Shaping a minibinder against a bacterial FHA domain-containing protein

Our target is a bacterial FHA domain-containing protein, possibly just one domain of it. The site spans a helical stretch near its N terminus and a neighbouring patch of strands and loops, mixing greasy side chains with several arginines.

The target's sequence: MTTMLTSALISLGIFSTFGGGLSLYRRFRRQSGARLPDGEPLVRQVRGASARVFVERDVLGGPKSMSINSTRADLSMSDARLVVSTHHGRVLELTRDQPGSVRCTGPRRLVIEGARQRADGPMSVRAELIVDDAERWAQEAAARLGARQIALAL

The starting binder, 94 residues long: PSKKKLRKEILMILAIGAQFKIPFKEVIDALEKQLKKMKKKAGDDEELQKIYEDALKDLAEWRPKGDAAEVVMDAAEETGDPTLESFAVAALLA

Computed backbone of the complex, before any changes:
Amino acid sequence: MTTMLTSALISLGIFSTFGGGLSLYRRFRRQSGARLPDGEPLVRQVRGASARVFVERDVLGGPKSMSINSTRADLSMSDARLVVSTHHGRVLELTRDQPGSVRCTGPRRLVIEGARQRADGPMSVRAELIVDDAERWAQEAAARLGARQIALAL
Amino acid sequence: PSKKKLRKEILMILAIGAQFKIPFKEVIDALEKQLKKMKKKAGDDEELQKIYEDALKDLAEWRPKGDAAEVVMDAAEETGDPTLESFAVAALLA
């Protein structure tokens, strides 16, 4: 399966202009990443919110950061999790076990932060979204997940 | 294909492979095999031969890094290409 998948990816990348295959990949990733588990009712959602995504990690040679400076994201919440998904897939998933931070920083500005562990060290993810009712999102994330309403100390 | 476009496509494939949890070595090996095939198929076309040879040199340089996120991140920093930066983020989050 891995070898066949690898061959398919290479065929799409090297032999094509990439337009159709890449577009399908991006749609798949966004839709897949926004999906909540079966039986987990959607409590609140916004689709296509303007977003920026920042990743920072501390690796050998010092901290490194990367960002998606302009994208669209779906924000989905249930009683069990808060999920941020872009065309590159799910970038954040906050749960009661790892509730992270959800902050309202303006009437339509929401900042969602979580930490992840990679083999090469800790990594932080921050999503900045333009959404209506940003304070309600922060309050509900705090109530349902225990998300902090202050910036994560990383 | 241009040298720049091919390099960018290879980098995107590395990042996508990481998202599908394909071991970095396997993606590099498959790319190397395919590029050698394309180079052989190019015959006497010196421009294509050069393009594919340069791509193979890139793969040789990247192979010891062992990590698609590192390769794509370095390329995004060198070029300033926001598409590569987005793929670097995707690979980091894989």

Every structure here is a computer model, and every binding outcome is predicted from those models, not measured.

We begin with Ile22Ser/Val89Tyr. The binder's Ile22, in a loop, rests on target Thr2 and Thr6, while Val89, in helix 5, sits against target Met66, Ser67 and Ile68. The pair likely makes a far looser binder than the start, with no reliable placement on the target. Lost packing or a crowded tyrosine could be responsible, and we cannot separate them.

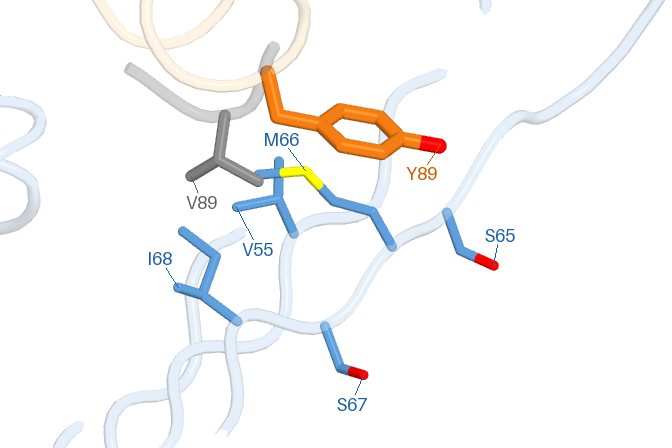
Val89Tyr beside target Met66, Ser67 and Ile68, with the old side chain gray, the new one orange and target residues blue. Only one of the repeated predictions is pictured each time, with dashes for its possible hydrogen bonds; the text follows the consensus of the predictions, so the two can differ.

Next comes Ile16Tyr, in helix 1, where the isoleucine lies against target Leu9 and Tyr25. Against the start, the prediction is worse. The complex has no dependable pose, so we can only suspect that the ring is too bulky here.

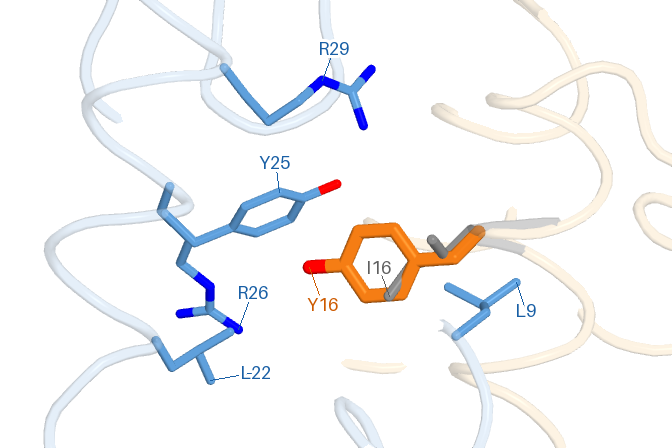
Ile16Tyr with target Leu9, Leu22 and Tyr25.

Met73Ala shortens a helix 4 side chain that touches target Arg57, Lys64 and Met66. This variant gains predicted affinity and becomes the current lead. Alanine keeps only Met66, while the binder's Val89 now reaches target Val55. Perhaps removing bulk lets the neighbouring helix settle closer.

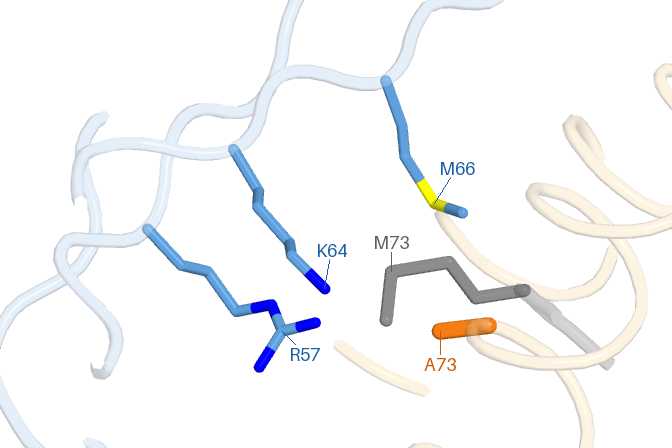
Met73Ala with target Arg57, Lys64 and Met66.

Leu93Gln alters a helix 5 residue that nestles against target Val55, Val91 and Arg116, with a backbone hydrogen bond to that arginine. It likely makes the binder much looser than the current lead. No trustworthy pose emerges, and a polar amide plausibly suits those valines poorly.

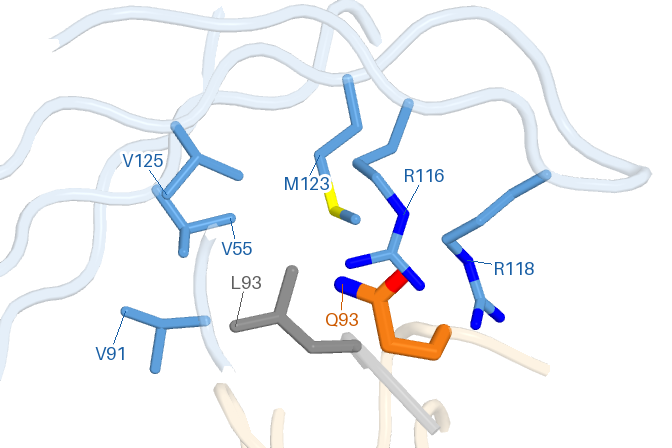
Leu93Gln, laid onto the earlier design's pose, with target Val55, Val91 and Arg116.

In Ile10Phe/Ala90Thr, the helix 1 isoleucine has no lasting target contact, and the helix 5 alanine touches target His88. The modelled result is far worse. Phenylalanine finds target Ile14, but threonine only grazes His88, and the binder's Ile16 and Phe87 lose target Tyr25 and His88, respectively. Either larger side chain might be displacing its neighbours.

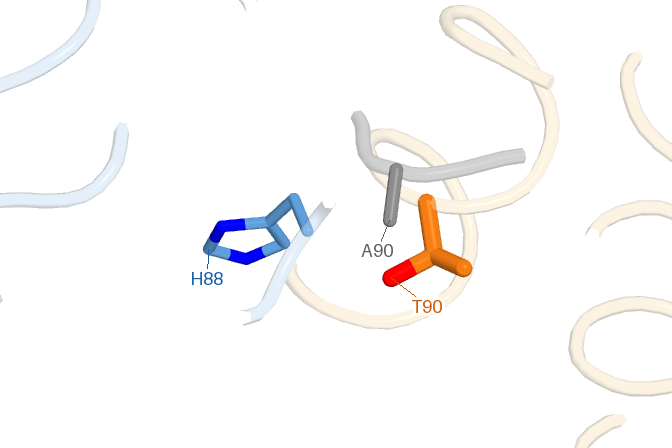
Ala90Thr beside target His88.

Gln19Glu puts a charge in helix 1, where the glutamine hydrogen-bonds to target Tyr25 and Arg29. The variant loses predicted affinity. Glutamate merely brushes those residues and target His88, and the binder's Phe87 leaves His88. An acid near an arginine looks attractive, but here it seems to give up hydrogen bonds without securing a salt bridge.

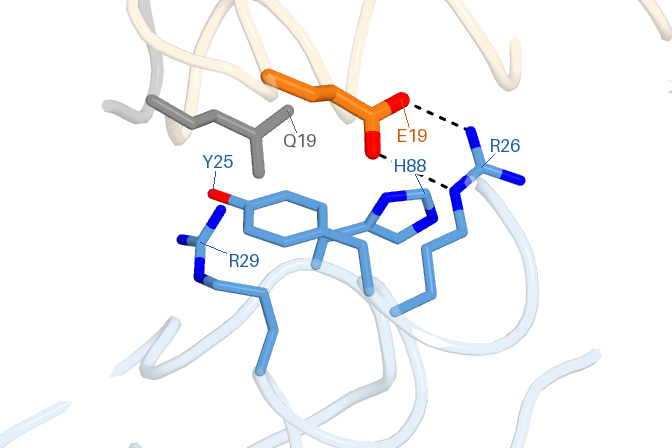
Gln19Glu with target Tyr25, Arg29 and His88.

Gln19Glu/Phe20Met combines that mutation with one next door, where the phenylalanine leans on target Tyr25 and Phe28. Together they likely make a tighter binder, and both enter the current lead. Glutamate now hydrogen-bonds to Tyr25 and forms a salt bridge with Arg29, and methionine touches target Leu5, though the binder's Phe87 again leaves His88. Since the acid alone fared worse, the flexible methionine may be letting it reach its partners. We have no test of Phe20Met by itself.

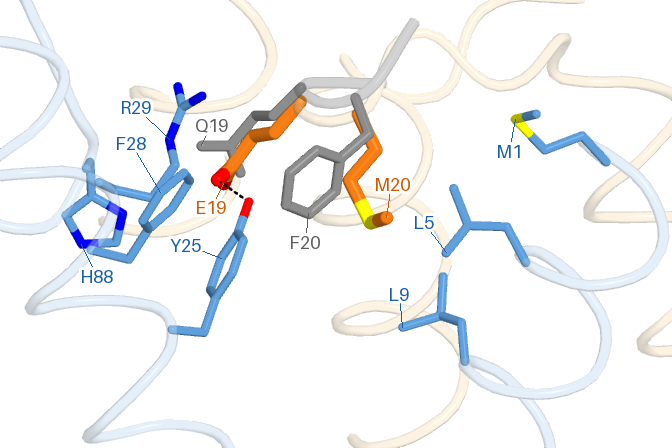
Gln19Glu/Phe20Met with target Leu5, Tyr25, Phe28 and Arg29.

Now consider Ala76Gly/Glu85Gln. Ala76, in helix 4, skims target Met66, while Glu85, in helix 5, lies on Met66 and hydrogen-bonds to the backbone of target Ser67. Compared with the current lead, the prediction is far worse. Glycine makes no stable contact, and glutamine hardly reaches either residue. The binder's Ser86 gains a hydrogen bond to target His88, but other contacts go, including the salt bridge from its Glu77 to target Lys64. A weakened helix or the lost backbone bond could each contribute.

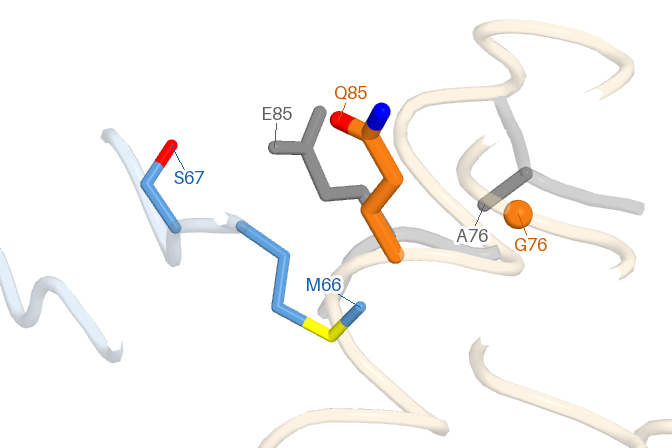
Ala76Gly/Glu85Gln with target Met66 and Ser67.

Leu92Ala trims a helix 5 leucine that presses on target Arg57, Arg118 and Met123, its backbone hydrogen-bonded to Arg118. The variant suffers a large loss of predicted affinity, and its position on the target becomes uncertain. Arginines have greasy stems, and alanine is probably too short to cover them.

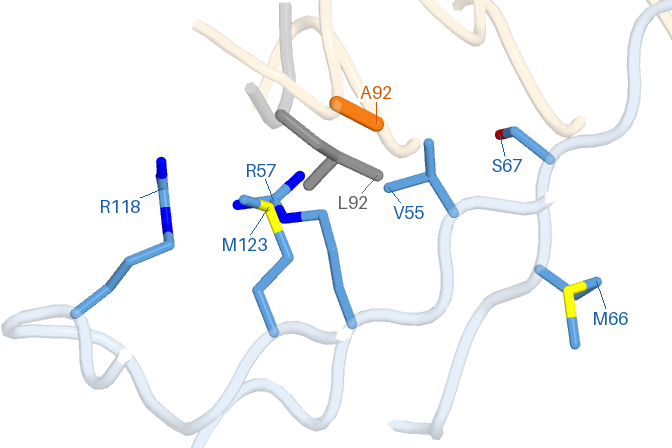
Leu92Ala with target Arg57, Arg118 and Met123.

Met12Gly removes a helix 1 side chain that rests on target Phe18. It likely leaves the binder far looser than the current lead. Glycine holds no contact, and its flexibility may also weaken the helix.

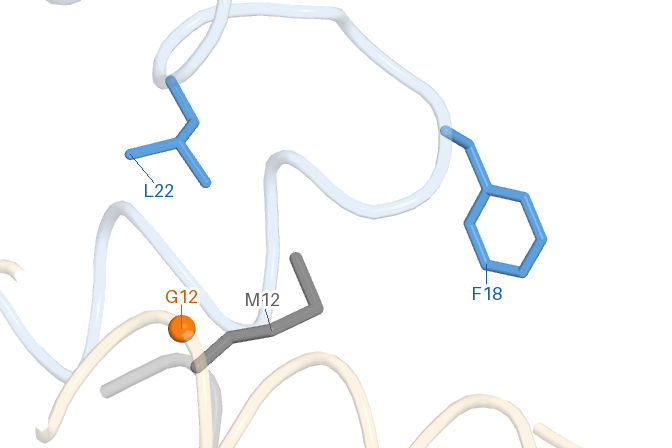
Met12Gly with target Phe18 and Leu22.

Phe87Glu replaces a helix 5 ring that only brushes target Leu22 and Arg26. The computed outcome is much worse. Glutamate does form a salt bridge with Arg26, but the binder's Met12 loses target Phe18 and its Glu19 loses the hydrogen bond to target Tyr25. The ring may help hold helix 1 in place, something the new charge pair cannot replace.

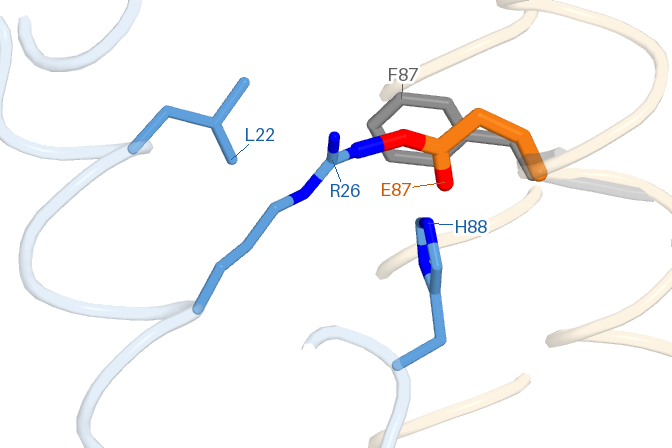
Phe87Glu with target Leu22, Arg26 and His88.

Glu26Tyr takes us to helix 2, where the glutamate touches target Thr2. This variant loses predicted affinity. Tyrosine finds no steady partner, and although the binder's Leu93 gains target Val125, its Met12 and Ile16 lose target Phe18 and Leu9, respectively. The local contacts do not explain these distant shifts.

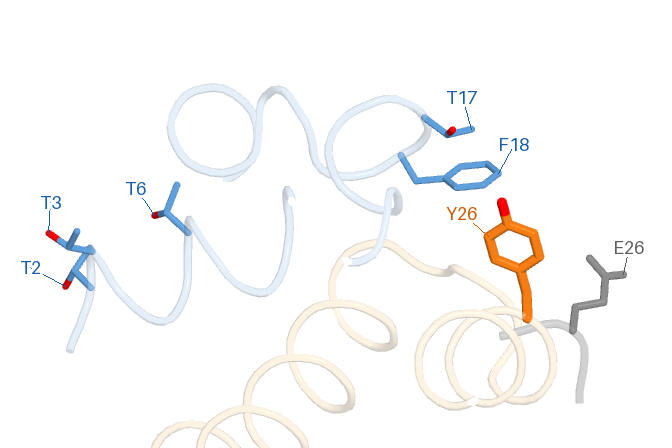
Glu26Tyr with target Thr2, Thr3 and Thr6.

Glu9Ser shortens a helix 1 residue that grazes target Gly13, Ile14, Ser16 and Phe18. It likely gives a looser binder than the current lead. Serine touches target Phe15 and the binder's Ile16 picks up target Leu22, but the binder's Ile13 and Ile16 both leave target Leu9, and Ile13 also loses target Gly13. Serine is a poorer helix former, which might unsettle this packing.

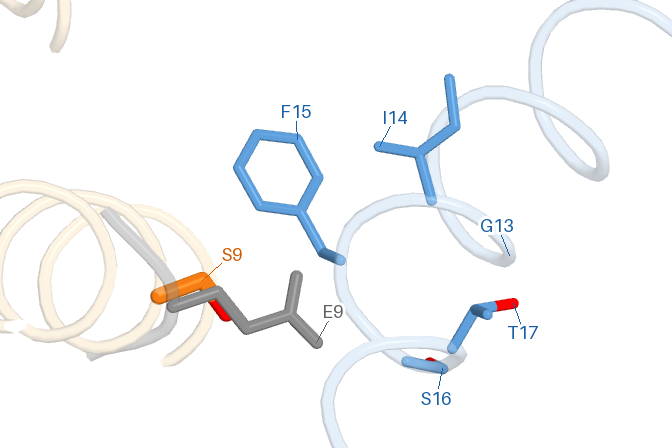
Glu9Ser with target Gly13, Ile14, Phe15 and Ser16.

Ala90Gly removes the helix 5 methyl group that touches target His88. The prediction is better, and this becomes the current lead. Glycine itself scarcely meets the histidine, but three other binder residues engage it: Glu19 with a hydrogen bond, Ser86 with a backbone hydrogen bond, and Phe87 by packing. Taking the methyl away apparently gives them room.

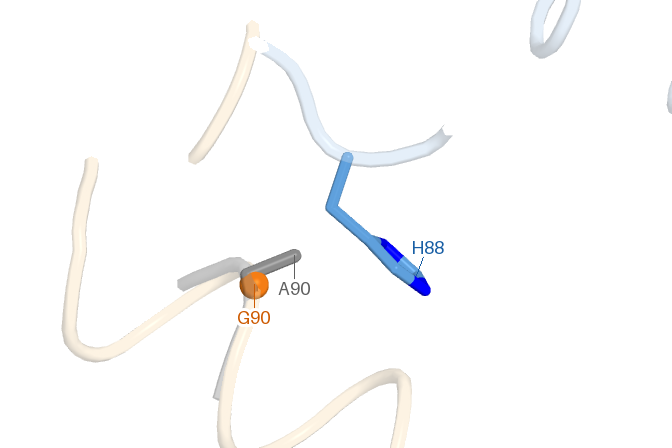
Ala90Gly beside target His88.

Leu93Phe enlarges the leucine lying against target Val55, Val91, Arg116 and Met123. The variant loses a great deal of predicted affinity. The ring keeps those partners and the backbone hydrogen bond, and adds target Val53 and Val125, while the binder's Leu92 gains target Met66 and its Ala30 loses target Thr6. These contacts hardly explain so large a drop. Taken with the glutamine result, it suggests that this spot needs leucine's shape as well as its greasiness.

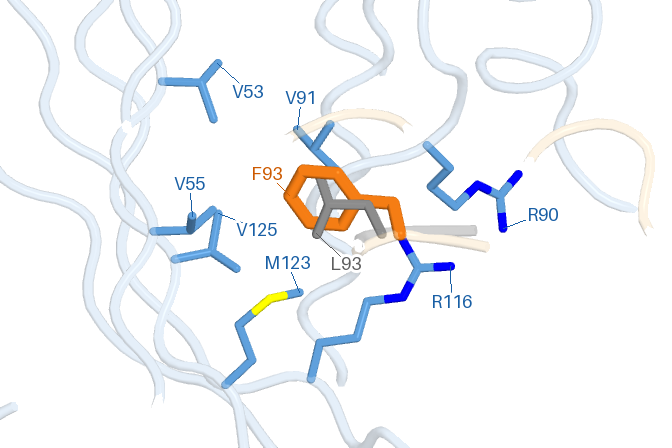
Leu93Phe with target Val53, Val55, Val91, Arg116, Met123 and Val125.

The best design overall carries Gln19Glu/Phe20Met/Met73Ala/Ala90Gly. It is predicted to bind far better than the start, with a confidently modelled interface.

Its sequence: PSKKKLRKEILMILAIGAEMKIPFKEVIDALEKQLKKMKKKAGDDEELQKIYEDALKDLAEWRPKGDAAEVVADAAEETGDPTLESFAVGALLA

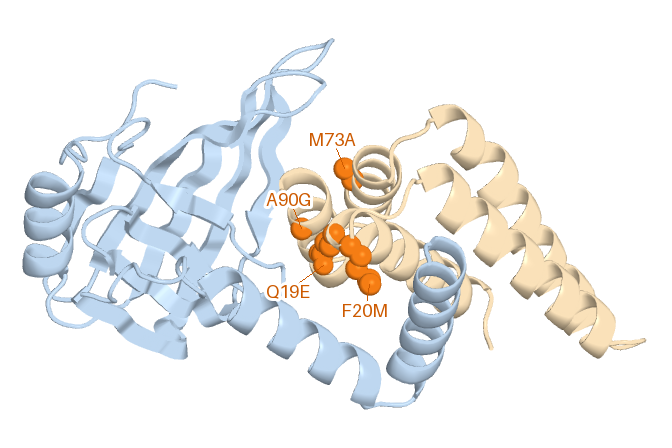
The final complex, with the target pale blue, the binder pale orange and side chains that differ from the start as orange spheres.

So what does this target want? On its strands, the predictions favor aliphatic side chains from the binder's helix 5: leucines at 92 and 93, with backbone hydrogen bonds to target Arg118 and Arg116, and Val89 against target Val55 and Met66. The model keeps binder Glu85 at the backbone of target Ser67, and pairs binder Asp67 and Glu70 with target Arg118 and Arg57.

On the helical side, the predictions favor binder Ile13 and Ile16 against target Leu9, and Glu19, accompanied by Met20, reaching target Tyr25 and Arg29. They favor small binder residues at 73 and 90, which seem to leave room around target Met66 and His88, and a phenylalanine at 87. They also favor keeping the binder's Glu9, Met12 and Glu26, although the first two make no firm contact in the final model.

They argue against aromatic rings at binder positions 16, 26 and 93, a polar residue at 93, trimming 12 or 92, and an acid at 87. Here, an added contact or salt bridge does not by itself mean tighter predicted binding, and what happens to the rest of the interface appears to matter as much.